# Minibinder mutations against a Zymomonas thioesterase

The target is a thioesterase superfamily protein from Zymomonas.

Target sequence: MVTEEKTISEDTPVHPVADGLLKGRVHHFPVNIYYEDTDLSGRVYHANYLRFTERARSDLVKILGVNQRQAYQDGIGMFVIHQQKIRYCQPAWLDDRLDIQTEIIRLRAATLQLQQKIFRGAELLTEIESEVAFLSVDGRPCRIPTDWRSLFEALCSPALDRVERK

Starting binder: RPLPRVTVVIDDDLDIEVGVLVTPKVIVVEVQDEDGQNYVIRFPPDGSFLGGRTSRTYRLTDTLRMVVSRDDDGDYTLTFERR

Every structure here is a prediction, and every statement about binding is inferred from those models, with nothing measured.

## Binder strands 2 and 4

The first candidate, E17D+Y39A, ranks far worse in the prediction than the starting design, which remains the template, the best design so far. In the template, binder E17 rests against target L21, while binder Y39 covers target V14, H15 and P16. The mutant has no reliable bound pose. Trading a broad aromatic ring for a methyl group could be costly, but the shortened acid may share the blame.

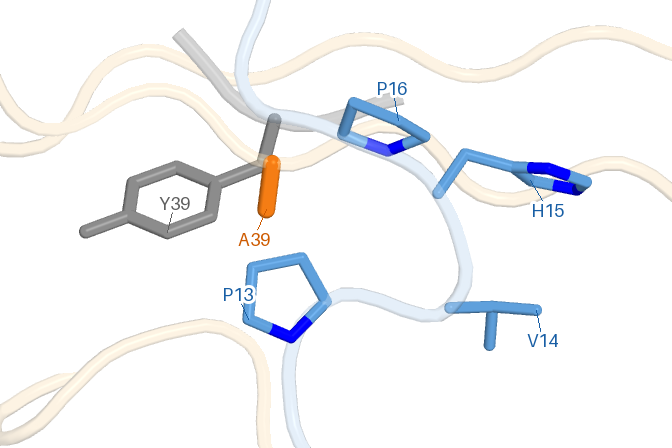
Y39A beside target P13, V14, H15 and P16, with the old side chain in gray, the new one in orange and target residues in blue. Throughout, dashed lines are the polar contacts of just the one model drawn; the text follows the consensus of the predictions, so the two can differ.

L21K+R42Y also brings a large predicted loss. Binder L21 normally lies against A154 and L155 on a target helix, and binder R42 hydrogen-bonds to the backbone of target K62 and I63 while touching G65. With a charge introduced at the greasy patch and the arginine gone, the model cannot place the binder with confidence. Either mutation could be responsible.

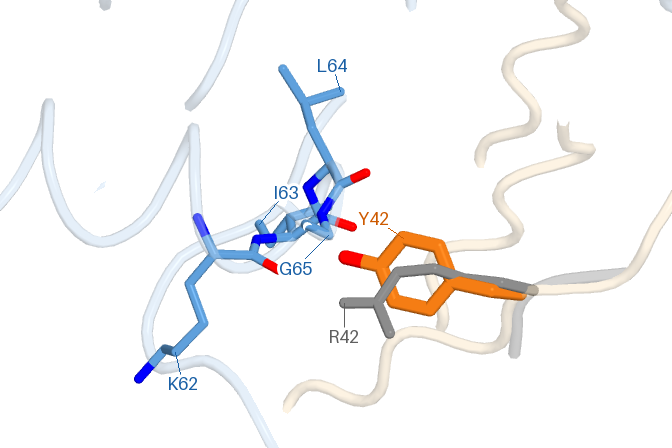
R42Y near target K62, I63, L64 and G65, with the candidate overlaid on the template's pose.

## The binder's loops

R53K leaves the ranking essentially unchanged and is not kept. Binder R53 forms a salt bridge with target E10, whereas the lysine finds no lasting partner. That bridge seems to contribute little, as is common for charge pairs exposed to water.

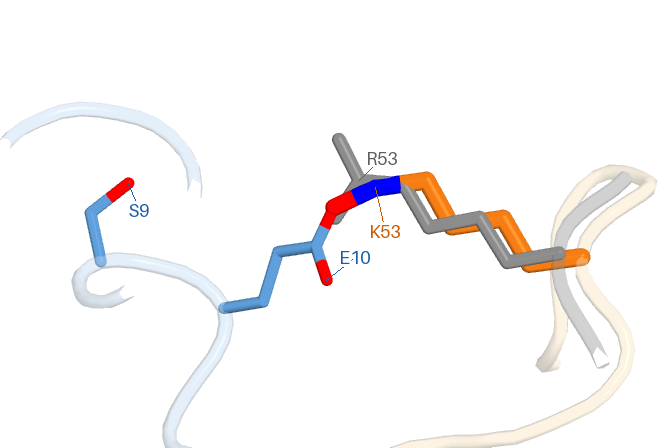
R53K beside target S9 and E10.

R5Y+R53K comes out level with the template, which stays. Binder R5 sits near target R162, positive beside positive, and the tyrosine replaces that pairing with a packing contact. The lysine again lacks the salt bridge to target E10. Since R53K is neutral alone, relieving the apparent repulsion seems to buy nothing.

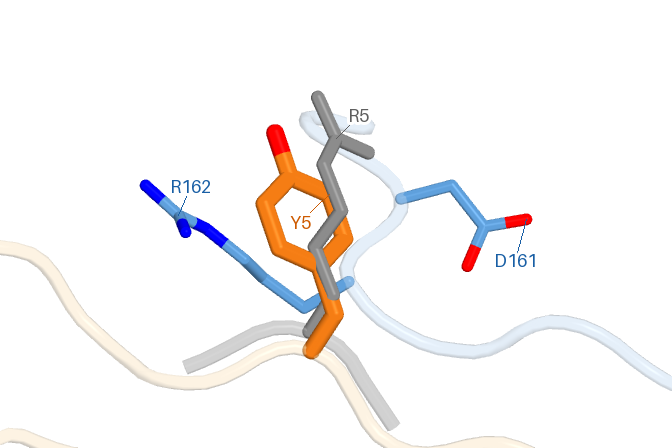
R5Y next to target D161 and R162.

With P45S, the binder comes out ahead in the prediction, and this becomes the template. Neither proline nor serine at this loop position holds a steady contact with the target. Elsewhere, binder K25 stops packing against target D147, and binder R59 against target P13. The contacts do not explain the gain, though a more flexible loop might help the binder settle.

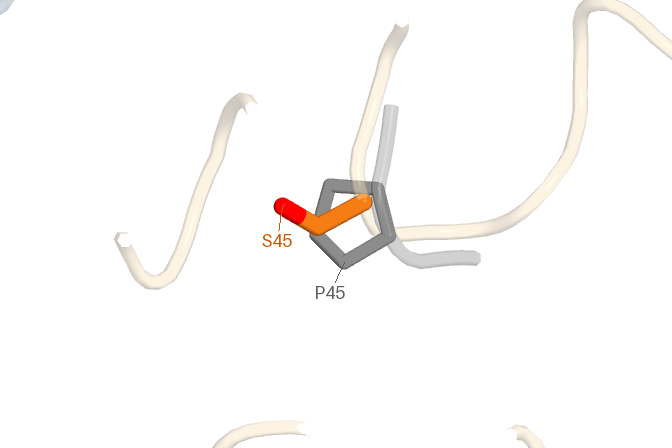
P45S, with no target residue near enough to draw.

## Side chains along the paired strands

V40M produces a large predicted loss. Like the valine, the methionine on binder strand 4 touches target V17 and I63, but nearby binder N38 loses its backbone hydrogen bond with target V17. The space may be too tight for a longer side chain, so that the chains shift to accommodate it.

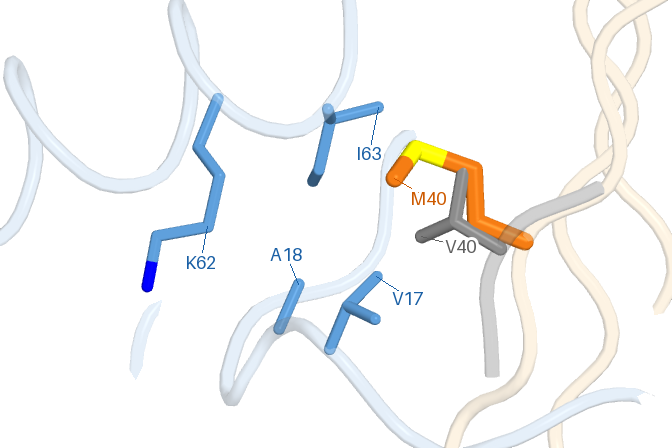
V40M among target V17, A18, K62 and I63.

V6L ranks about the same as the template and is left behind. Binder position 6 pairs with target R162 and E164 through backbone hydrogen bonds, which leucine makes just as valine does. Farther away, binder R53 loses its salt bridge to target E10 and binder R56 its hydrogen bond to target T12, with no evident net cost.

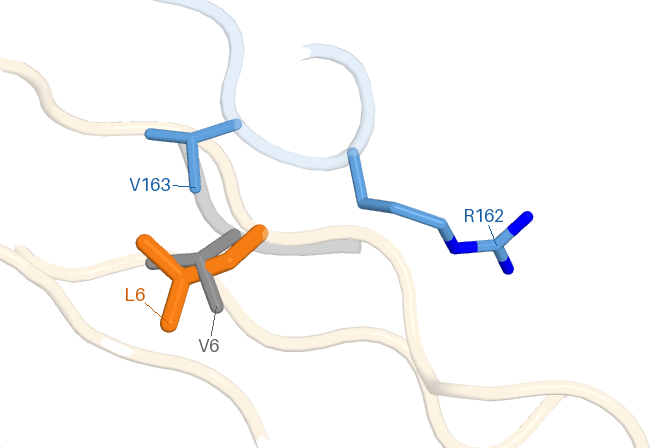
V6L alongside target R162 and V163.

## Around target L22 and the L151 helix

The pair V18T+T23R falls far behind in the prediction. In the template, the backbone of binder V18 hydrogen-bonds to target R165, and binder T23 nestles against target L151. No dependable pose emerges for the mutant. Threonine is close to valine in shape, so a long, charged arginine crowding the helix is a plausible cause, but the two are not tested apart.

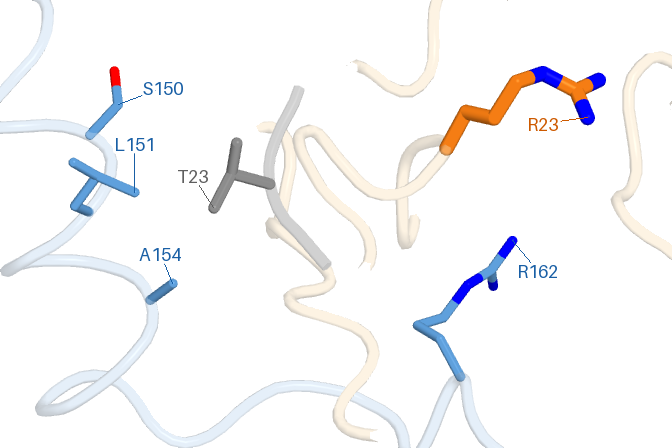
T23R near target S150, L151, A154 and R162, with the candidate superimposed on the template's pose.

V18G+E30T gives a predicted gain, and both mutations enter the template. Binder G18 gives up the hydrogen bond to target R165 and only grazes the target. Binder T30 keeps the glutamate's hydrogen bond to the backbone of target L22, and now packs against that residue in place of target L21 and I63.

The neighbors adjust too: binder G19 pairs its backbone with target L22, and binder E17 leaves target L21 for a salt bridge with target K23. A small, uncharged threonine may suit these nonpolar surroundings better than an acid, although this candidate alone cannot assign the credit.

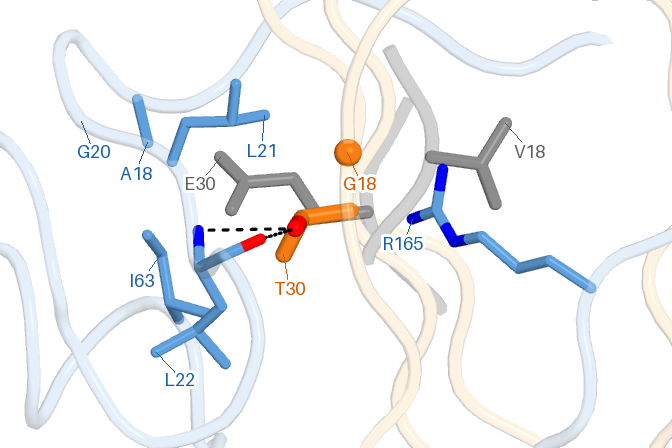
E30T and V18G with target A18, G20, L21, L22, I63 and R165.

T23P ranks far worse than the new template. Binder T23 had been in contact with target L151, and with proline there the binding pose becomes uncertain. Proline restricts the backbone and lacks both an amide hydrogen and threonine's hydroxyl, so it may distort the loop that meets this helix.

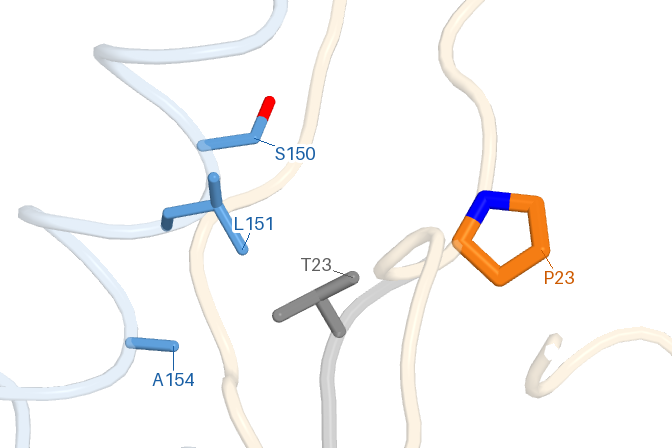
T23P by target S150, L151 and A154, with the candidate placed on the template's pose.

## The target's N-terminal loop

N38Y+R53W comes out behind in the prediction, even though it adds contacts. Binder N38 had paired its backbone with target V17 and hydrogen-bonded to the backbone of target D19 and G20. The tyrosine swaps those bonds for packing against target A18 through L21 and P30. Binder R53 had only brushed target S9, while the tryptophan lies against target K6, T7 and I8.

Among other shifts, binder V40 loses touch with target V17. The extra aromatic surface may fail to repay the lost hydrogen bonds, but neither mutation can be singled out.

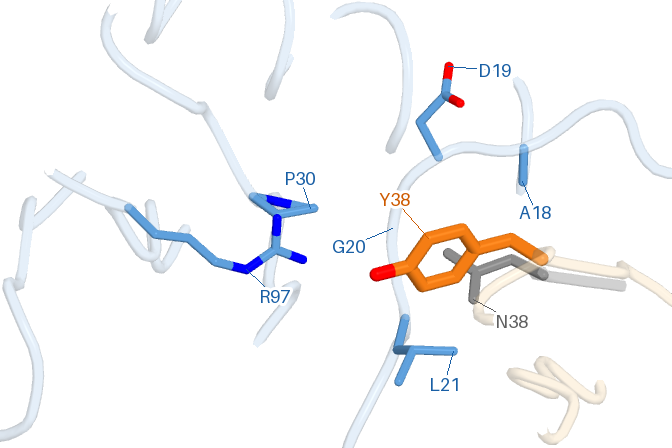
N38Y with target A18, D19, G20, L21, P30 and R97.

For L3E+Y39D, the predicted loss is large. Binder L3 had packed against target R162 and hydrogen-bonded to it through the backbone, and binder Y39 had covered target V14 through P16. With acids at both sites, the model finds no convincing complex. Both candidates that remove Y39 fare badly, which suggests the ring matters, though each carries a second mutation.

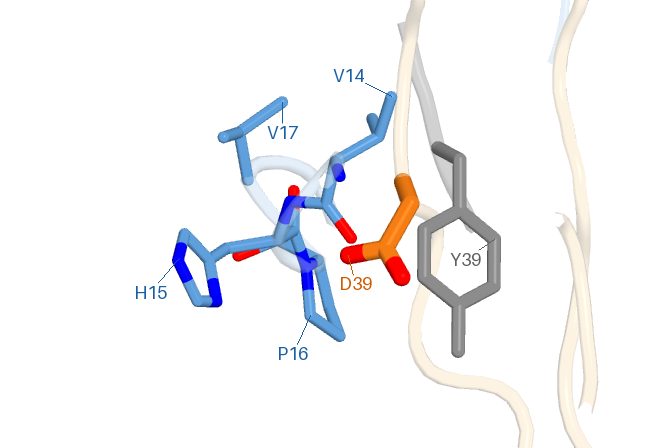
Y39D near target V14, H15, P16 and V17, with the candidate laid over the template's pose.

L60D ranks worse than the template. The binder's leucine touches target V14, while the aspartate makes no stable contact and the pose shifts. Binder I41 also loses target V14, and binder R56 and Y58 lose target T12. New packing against target R165 and L21 does not make up for this. Binder L60 appears to belong to a hydrophobic cluster that holds the target's loop in place.

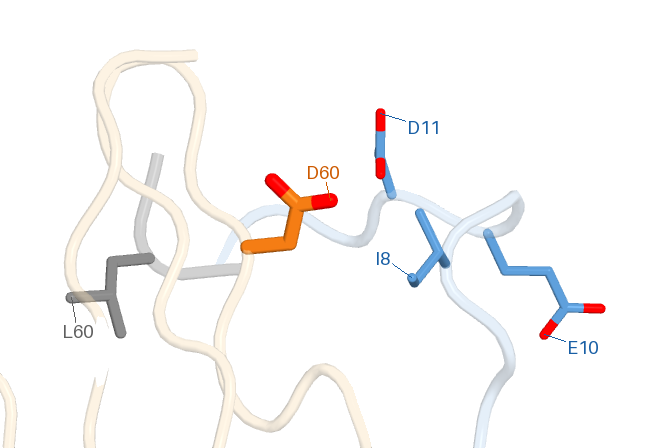
L60D with target I8, E10 and D11, showing the old binder overlaid on the new pose.

V40I is a predicted loss as well. The isoleucine retains the contacts with target V17 and I63 and also reaches target A18, but binder V20 no longer packs against target V163. Taken with V40M, this suggests a site sized for valine, where even one added carbon disturbs the fit elsewhere.

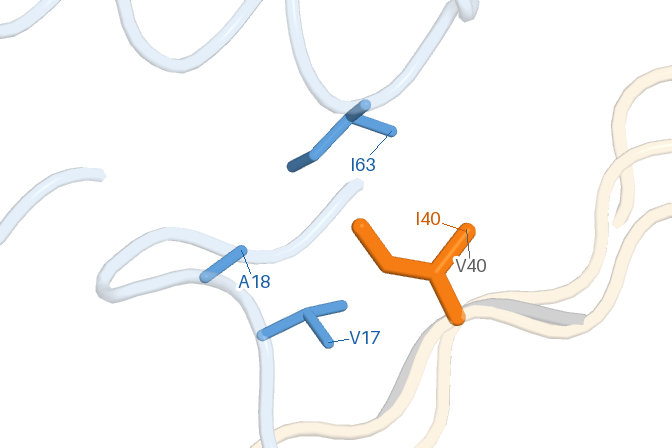
V40I among target V17, A18 and I63.

## The target's C-terminal strand and the K62 helix

V6P+L21I lands behind the template in the prediction. Proline at binder position 6 loses the backbone pairing with target R162 and E164, and binder L3 and R5 also part from target R162. Binder I21 keeps target L155 but exchanges target A154 for L22. Proline cannot donate a backbone hydrogen bond, which would explain why it disrupts a pairing that leucine preserves. The isoleucine may also contribute to the loss.

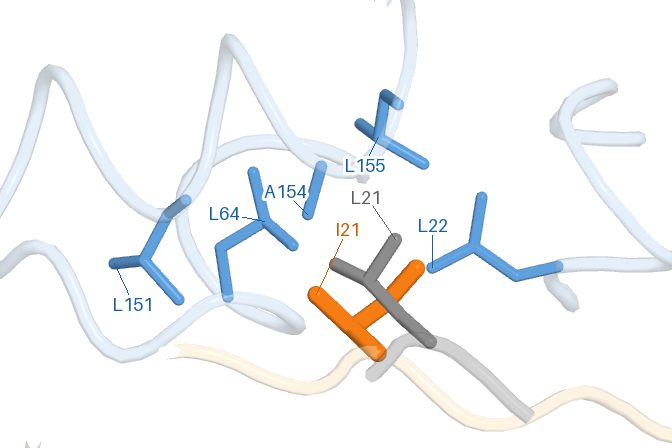
Binder L21I with target L22, L64, L151, A154 and L155.

G18V ranks better and becomes the template. Where the glycine made only glancing contact, the restored valine recovers the backbone hydrogen bond to target R165, and binder T30 gains packing against target L21. The salt bridge from binder E17 to target K23 disappears, as does the pairing of binder G19 with target L22.

Valine favors a strand conformation far more than glycine does, which may steady this segment. The reversal also clarifies V18G+E30T: the predicted gain there traces to E30T, which helps despite the glycine.

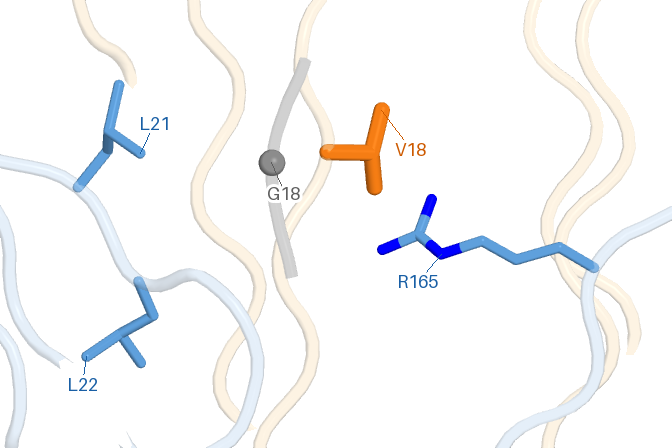
G18V near target L21, L22 and R165.

R42F comes out far behind in the prediction. Binder R42 hydrogen-bonds to the backbone of target K62 and I63 and touches G65, whereas the phenylalanine only leans on target L64. The end of a helix exposes carbonyl oxygens that arginine is well suited to cap and a phenyl ring is not. This fits the result for L21K+R42Y, and here the mutation stands alone.

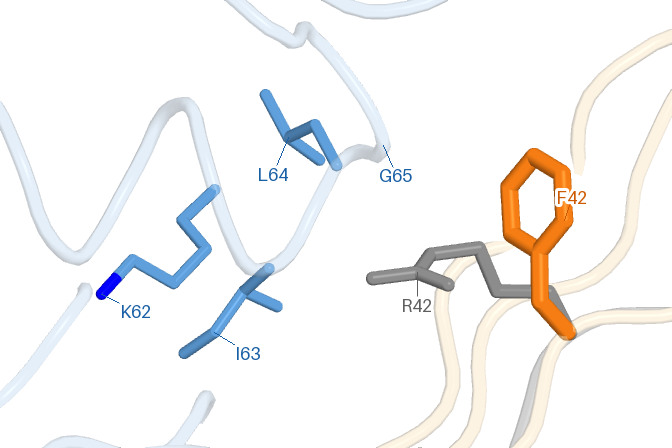
R42F beside target K62, I63, L64 and G65.

P4S makes no clear difference to the ranking, so the template stands. Proline and serine at binder position 4 both just skim target R162. Binder V22 gains a contact with that arginine, without apparent benefit.

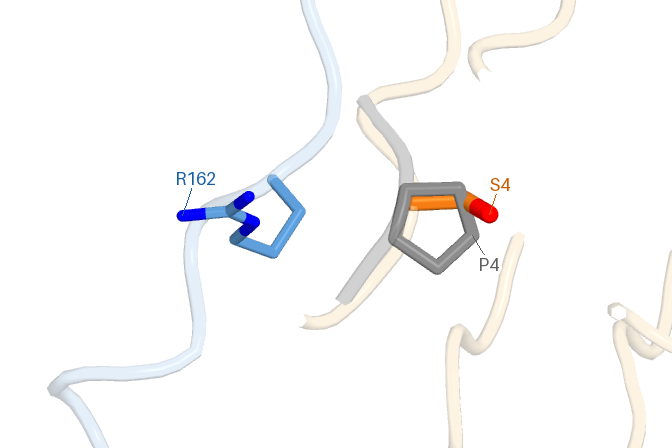
P4S next to target R162.

## What this target wants from a binder

The best design carries E30T+P45S, with V18 back as it began. It ranks far better than the starting binder, and its interface is predicted with confidence.

Final binder: RPLPRVTVVIDDDLDIEVGVLVTPKVIVVTVQDEDGQNYVIRFPSDGSFLGGRTSRTYRLTDTLRMVVSRDDDGDYTLTFERR

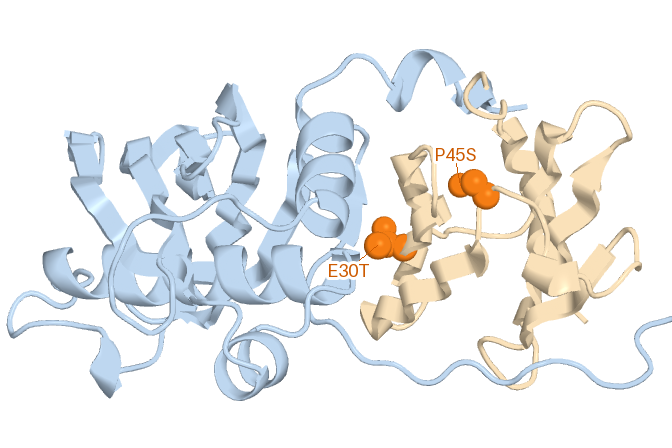
The whole final complex, with the target in pale blue, the binder in pale orange and the side chains that differ from the start as orange spheres.

The predictions favor a binder that grips the target through backbone hydrogen bonds. Binder V6 and V8 pair with target R162, E164 and K166, binder V18 bonds to target R165, and binder T57 and R59 pair with target T12 and V14. Strand-friendly residues suit these stretches: valine or leucine at binder position 6, and valine over glycine at 18.

Around that framework, the models favor closely fitted side chains. Binder position 40 prefers valine against target V17 and I63, and position 60 prefers leucine to an acid beside target V14. Small, neutral T30 suits the patch at target L21, L22 and I63, and T23 fits against target L151. Binder Y39 over target V14 through P16, and binder L21 against target A154 and L155, look worth keeping, although both are only changed in paired mutations.

The polar contacts that seem to matter most reach the target's backbone: binder R42 at target K62 and I63 and, less certainly, binder N38 at target D19 and G20. Binder positions 4, 5 and 53 tolerate some change, and serine is favored over proline at 45 for reasons the contacts do not reveal. The predictions argue against extra bulk at binder position 40, an aromatic ring in place of R42, proline at 23 and probably at 6, and new charges on the hydrophobic contacts.